How can a small protein grip a surface that mixes exposed hydrophobic side chains with acidic ones? Covering the first kind releases ordered water, while covering the second strips away water that polar partners must replace. The target posing this problem is a putative translation initiation inhibitor of the YjgF family, from Pseudomonadota.

Target sequence: MYLAGQIAEDTDQDITGQTREVLGHIDCLLKEANSNKAHLLSVQIYISDMIHFPGMNAVWDSWVAEDNTPPRATVEAKLANPACLVEIVVIAAQRS

Starting binder, an 83-residue minibinder: QPRVIPDNLSKAEQVRYAIESRVRKVEGDPELHRIFTRLAREIRGAGNEEIARRLREFIRENAELLSPAIVRDLRIYIASLAN

Computed backbone of the complex, before any changes:
């Protein structure tokens, strides 16, 4: 199951806030698809600038499932909206 | 620099990477470039607590030069090193 790339709606937040919002979107979408973060297969993270990596990663580390650390790649990339600091694309297994 | 960032970086390495990126981003501002270049050198090889201490000193020493956005980023780094 592929989810469209997730970004924060409130781009006035700093990297910590935007990352929390994005992961919340992912939690909701996984639940709707009868899945959860313990079933993540692949994660691609785009950050607008390496300056944001420590903050993004701190939030990610607190969120990731204890019993599943999915393969993850992080890339610095220009995002469509300059105020957008992070975008996350996930692939997950469905429980059904 | 590689487009893919290694996912096994220690917290100290992550912060050093971020500060090095800041040095490049401020190349057009001689005063900021000098202070961030010095900071990058001072934290090379340092552990979590030493980096956090130096970052707090850096914010105090350069309050007149640092924008609120930069200070916010630096404080996020300090917090990340505490975990």

All structures and binding effects here are computed, and none is measured. Each candidate is made from the working design, the best so far, and compared with it. Mutated residues always belong to the binder, and the residues they contact belong to the target.

Problem: Gln14, in helix 1, lies against target Phe53, Pro54 and Asn57 and hydrogen-bonds to Asn57. Is glutamine 14 to lysine expected to be affinity-enhancing or affinity-reducing?

Solution: Expected to be reducing, so glutamine stays. Lysine still reaches Phe53 and Asn57 but loses Pro54 and the hydrogen bond, while binder Ser80 gains contact with Pro54. A neutral amide probably pairs better with Asn57.

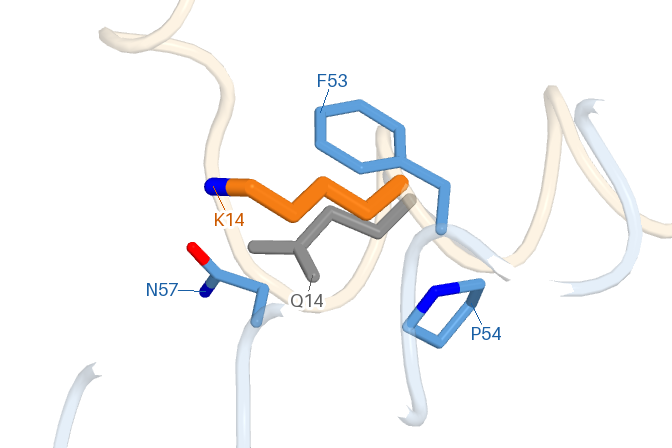
Glutamine 14 to lysine near Phe53, Pro54 and Asn57, with the old side chain gray, the new one orange and target residues blue. Only one of the repeated predictions is pictured each time, with dashes for its possible hydrogen bonds; a bond that most other predictions lack is treated as absent in the text.

Problem: Asp73, in helix 4, rests against target Ile51. True or false: the aspartate 73 to valine variant is predicted to bind less tightly than the working design.

Solution: False; it is predicted to bind more tightly and becomes the working design. Valine keeps the contact, probably suiting hydrophobic Ile51 better than a charge does. Elsewhere, binder Val4 meets Val75, Arg22 gains a salt bridge to Asp49, and Ala18 leaves Ile51.

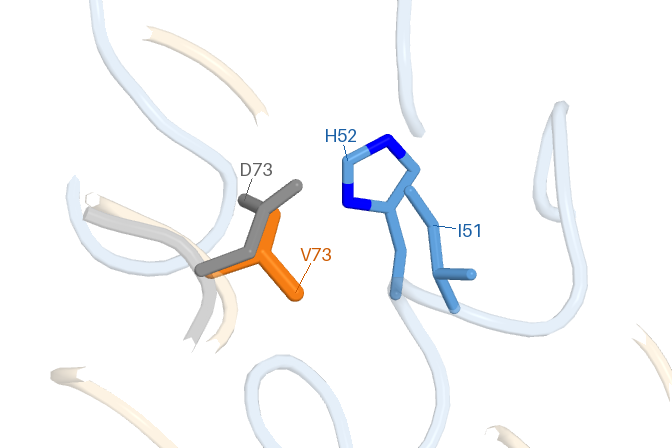
Aspartate 73 to valine, with target Ile51 and His52.

Problem: Arg60, in helix 3, has no lasting target contact. Does arginine 60 to glutamate reduce predicted affinity?

Solution: No, predicted affinity seems steady, and arginine stays. Glutamate also lies outside the interface, which may be why reversing the charge matters little.

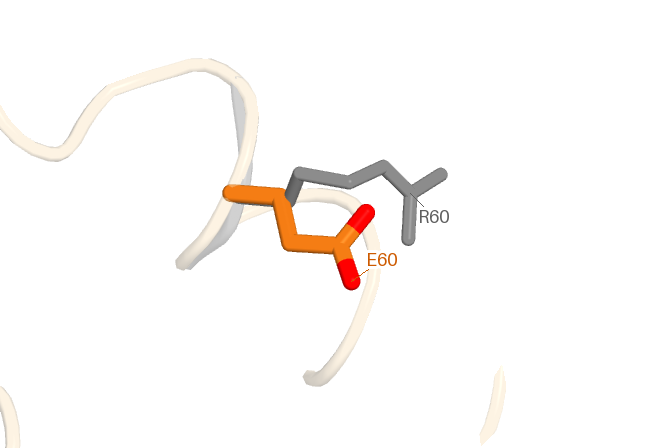
Arginine 60 to glutamate, with no target residue near enough to draw.

Problem: In helix 4, binder Arg72 leans on target Asp14, while Tyr77 covers Ile51 and Pro54 and hydrogen-bonds to the Ile51 backbone. Are arginine 72 to asparagine and tyrosine 77 to tryptophan together expected to enhance or reduce affinity?

Solution: Expected to enhance it, and both enter the working design. Asparagine hydrogen-bonds to Asp14. Tryptophan preserves tyrosine's contacts, backbone bond included, with a broader ring. Either the new bond or fuller hydrophobic coverage could be responsible.

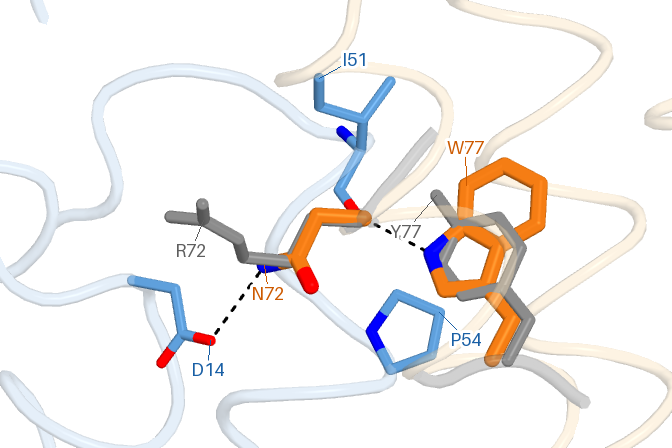
Tyrosine 77 to tryptophan and arginine 72 to asparagine, with target Asp14, Ile51 and Pro54.

Problem: Pro2, in the N-terminal loop, touches target Val75. True or false: the proline 2 to valine variant is predicted to bind less tightly.

Solution: False; predicted binding is roughly equal, and proline stays. Valine makes no persistent contact, suggesting that this end of the chain contributes little.

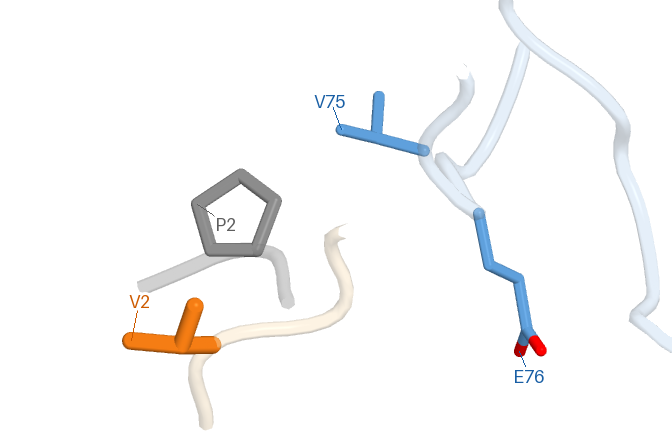
Proline 2 to valine, with target Val75 and Glu76.

Problem: Lys25, in helix 1, lies along target Asp49 and forms salt bridges with Asp49 and Glu76. Does lysine 25 to methionine reduce predicted affinity?

Solution: Yes, predicted affinity seems to decrease, so lysine stays. Methionine only grazes Asp49. It has similar reach but no charge, and the lost salt bridges are the likely cost.

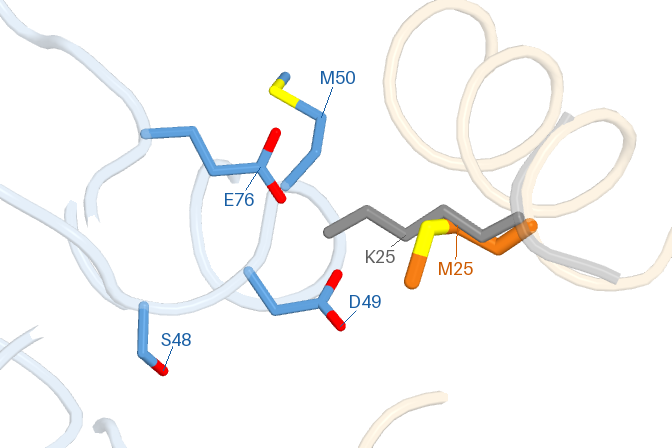
Lysine 25 to methionine, with target Ser48, Asp49, Met50 and Glu76.

Problem: In the N-terminal loop, Asp7 forms a salt bridge with target Arg72, and Leu9 brushes Phe53. Are aspartate 7 to phenylalanine and leucine 9 to arginine together expected to enhance or reduce affinity?

Solution: Expected to reduce it, and neither is kept. Phenylalanine merely skims target Arg72, and the new arginine finds no stable partner. Binder Val4 loses Val75, and Ile5 loses its packing and backbone hydrogen bond with Thr74. The loop seems to be dislodged, though either mutation could cause that.

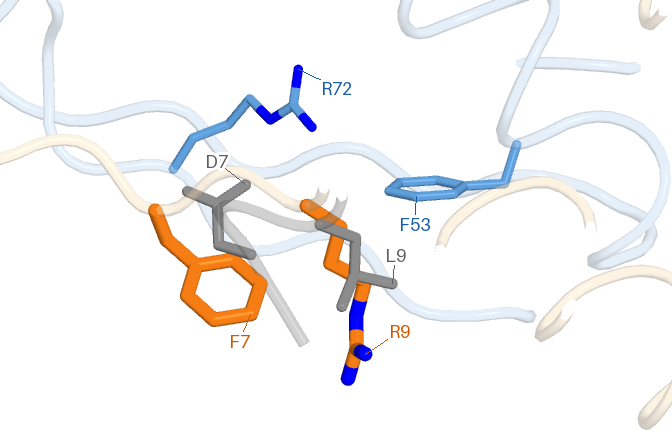
Aspartate 7 to phenylalanine and leucine 9 to arginine, with target Phe53 and Arg72.

Problem: Arg22, in helix 1, touches target Ile51 and forms a salt bridge with Asp49. True or false: the arginine 22 to lysine variant is predicted to bind less tightly.

Solution: False; predicted binding is about the same, and arginine stays. Lysine keeps Ile51 but drops the salt bridge, which may be dispensable because binder Lys25 also pairs with Asp49.

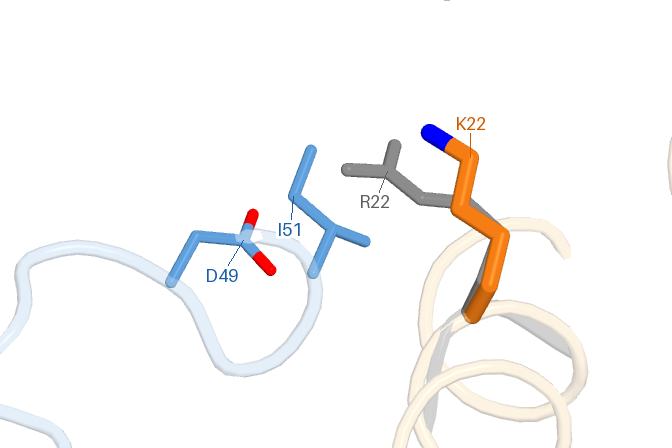
Arginine 22 to lysine, with target Asp49 and Ile51.

Problem: Val4, in the N-terminal loop, sits against target Val75. Does valine 4 to proline reduce predicted affinity?

Solution: No, it seems steady in the prediction, and valine stays. Proline makes the same contact, so either compact nonpolar residue apparently serves.

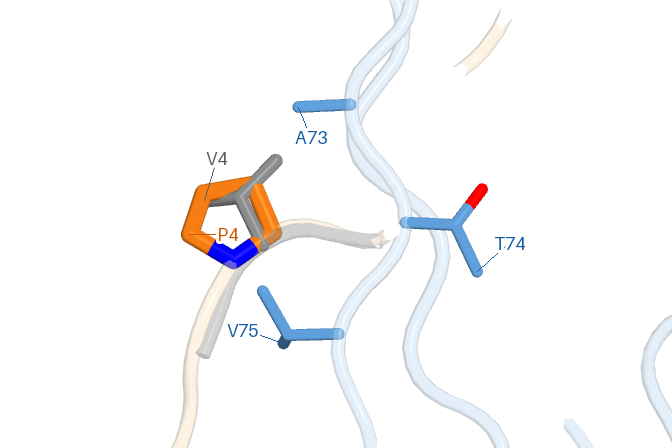
Valine 4 to proline, with target Ala73, Thr74 and Val75.

Problem: Loop residue Ile5 nestles against target Met50, Phe53 and Thr74, with a backbone-to-backbone hydrogen bond to Thr74. Is isoleucine 5 to leucine expected to be affinity-enhancing or affinity-reducing?

Solution: Expected to be neither, so isoleucine stays. Leucine preserves all these contacts, suggesting that the site accepts either branching pattern.

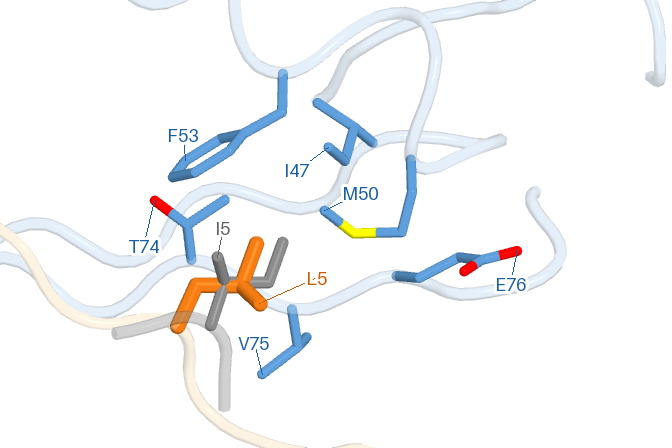
Isoleucine 5 to leucine, with target Ile47, Met50, Phe53, Thr74, Val75 and Glu76.

Problem: Lys25 pairs with target Asp49 and Glu76, while Trp77 covers Ile51 and Pro54 and bonds to the Ile51 backbone. True or false: combining lysine 25 to serine with tryptophan 77 to leucine is predicted to weaken binding.

Solution: True; predicted binding is far weaker, and both are discarded. Serine falls short of the target. Leucine retains only Pro54 and has no side-chain hydrogen-bond donor. Binder Ala18 gains Ile51 and Ser80 gains Pro54, apparently without compensating. Both losses may matter, but their shares are unknown.

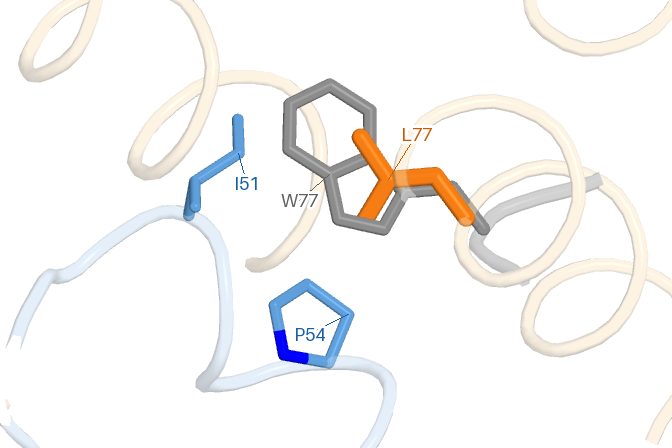
Tryptophan 77 to leucine, with target Ile51 and Pro54.

Problem: Gln14 contacts target Phe53 and Pro54 and hydrogen-bonds to Asn57. Does glutamine 14 to tyrosine reduce predicted affinity?

Solution: Yes, predicted affinity seems to fall, and glutamine stays. Tyrosine touches only Phe53. Like lysine, it forfeits the Asn57 bond, strengthening the inference that the amide matters.

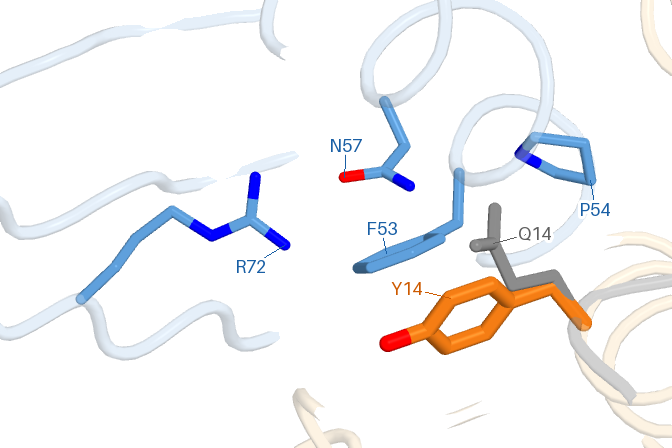
Glutamine 14 to tyrosine, with target Phe53, Pro54, Asn57 and Arg72.

Problem: Ala18, in helix 1, faces target Pro54, and Ile76, in helix 4, touches Asp14 and Ile15. Are alanine 18 to tyrosine and isoleucine 76 to leucine together expected to enhance or reduce affinity?

Solution: Expected to reduce it sharply, and neither is kept. The complex cannot be modelled reliably, so no new contacts can be assigned. A large ring may not fit where alanine approaches Pro54, but the leucine could also contribute.

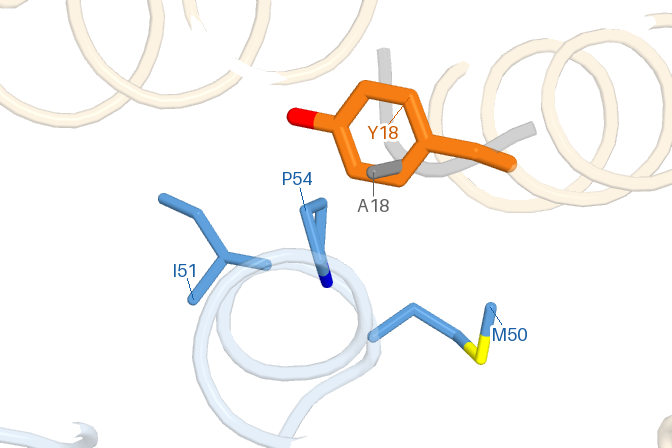
Alanine 18 to tyrosine, with target Met50, Ile51 and Pro54.

Problem: Arg22 pairs with target Asp49 and leans on Ile51. True or false: the arginine 22 to histidine variant is predicted to bind less tightly.

Solution: False; predicted binding is roughly equal, and arginine stays. Histidine, like lysine, keeps Ile51 without the salt bridge, again implying that this bridge is optional.

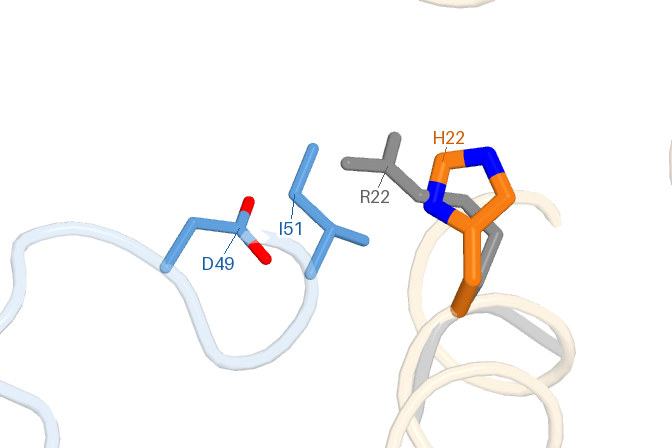
Arginine 22 to histidine, with target Asp49 and Ile51.

Problem: Loop residue Leu9 makes glancing contact with target Phe53. Does leucine 9 to isoleucine reduce predicted affinity?

Solution: No, predicted affinity seems unchanged, and leucine stays. Isoleucine sits more fully against Phe53, but the extra hydrophobic contact is perhaps too small to register.

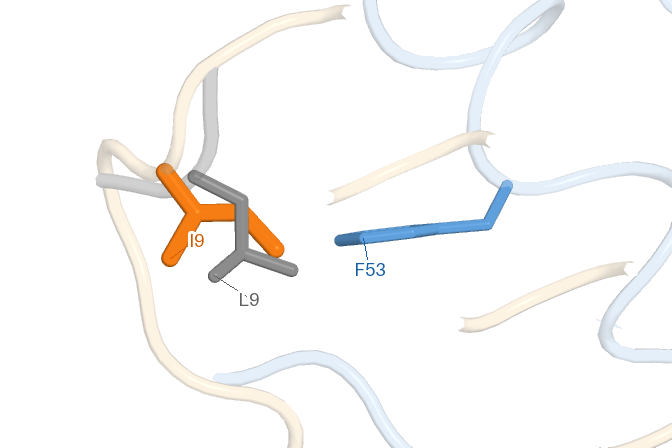
Leucine 9 to isoleucine, with target Phe53.

Problem: Glu20, in helix 1, has no persistent partner on the target. Is glutamate 20 to arginine expected to be affinity-enhancing or affinity-reducing?

Solution: Expected to be neither, so glutamate stays. Arginine finds no partner either. Added positive charge seems of little use unless it reaches the target's acidic groups.

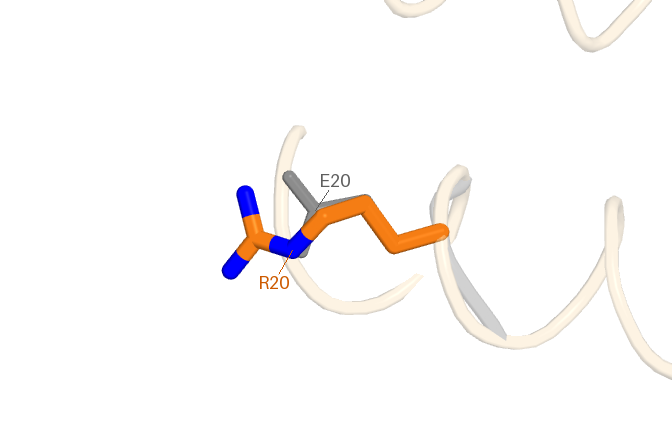
Glutamate 20 to arginine, with no target residue within drawing range.

Problem: Loop residue Pro6 grazes target Phe53, and Lys25 pairs with Asp49 and Glu76. True or false: combining proline 6 to leucine with lysine 25 to arginine is predicted to weaken binding.

Solution: True; predicted binding is weaker, and neither is kept. Arginine retains the salt bridges but not the packing against Asp49. Leucine reaches Met50 and Phe53, while binder Ile5 loses those residues and Val4 loses Val75. Leucine may displace its neighbor, although an effect of arginine cannot be excluded.

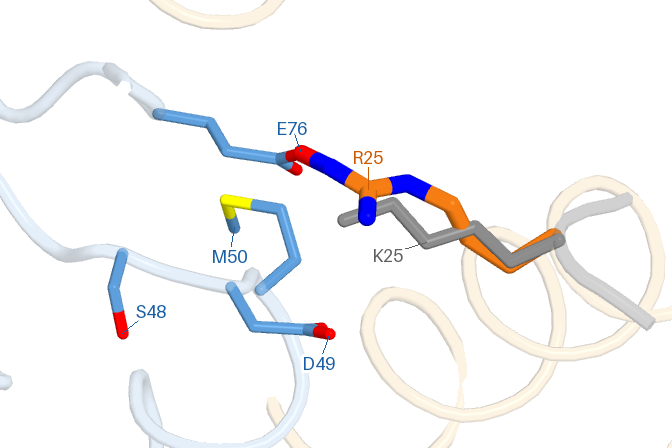
Lysine 25 to arginine, with target Ser48, Asp49, Met50 and Glu76.

Problem: Ser80, in helix 4, lightly touches target Pro54 and Ala58. Does serine 80 to tyrosine reduce predicted affinity?

Solution: No, predicted affinity seems to increase, and tyrosine joins the working design. It lies across Pro54, Asn57 and Ala58 and hydrogen-bonds to Asp61. This added coverage probably outweighs the loss of binder Asp7's salt bridge to target Arg72 and of Gln14's contact with Pro54.

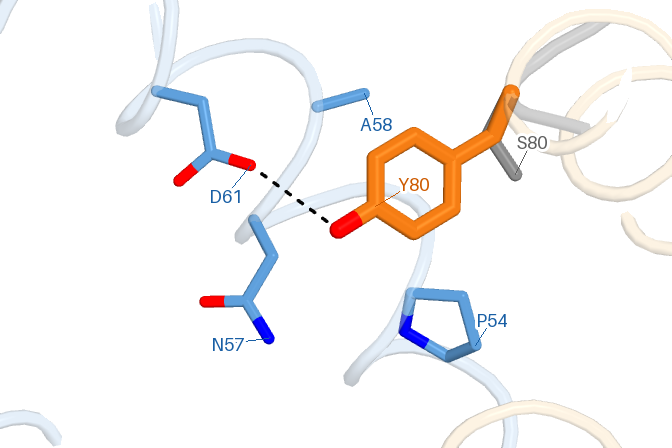
Serine 80 to tyrosine, with target Pro54, Asn57, Ala58 and Asp61.

The best design overall carries arginine 72 to asparagine, aspartate 73 to valine, tyrosine 77 to tryptophan and serine 80 to tyrosine, all in helix 4. Its interface is modelled with confidence, and it is predicted to bind far better than the starting binder.

Final sequence: QPRVIPDNLSKAEQVRYAIESRVRKVEGDPELHRIFTRLAREIRGAGNEEIARRLREFIRENAELLSPAIVNVLRIWIAYLAN

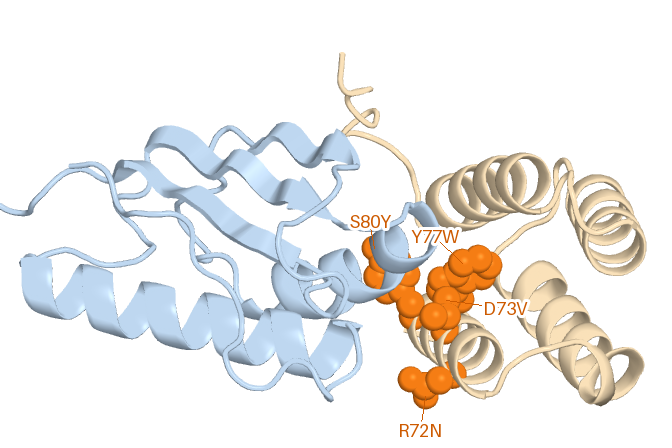
The final complex, with the target pale blue, the binder pale orange and side chains that differ from the start as orange spheres.

For this target, the predictions favor hydrophobic coverage of Met50, Ile51, Phe53 and Pro54, with well-placed polar partners around it. On the binder, that means a nonpolar residue such as valine at 73, a ring that can bond to the Ile51 backbone at 77, and a tyrosine reaching Asp61 at 80. Asparagine at 72, facing target Asp14, is favored in combination with Trp77. Position 14 prefers glutamine for Asn57, position 25 prefers lysine for Asp49 and Glu76, and position 5 takes isoleucine or leucine, its backbone bonded to Thr74.

Binder positions 2, 4, 20, 22 and 60 tolerate the mutations tried, as position 9 tolerates isoleucine. The predictions argue against removing the charge at 25 or the amide at 14. On the less certain evidence of paired mutations, they also discourage bulk at 18, loss of the ring at 77, and loop changes that pull Ile5 from its contacts.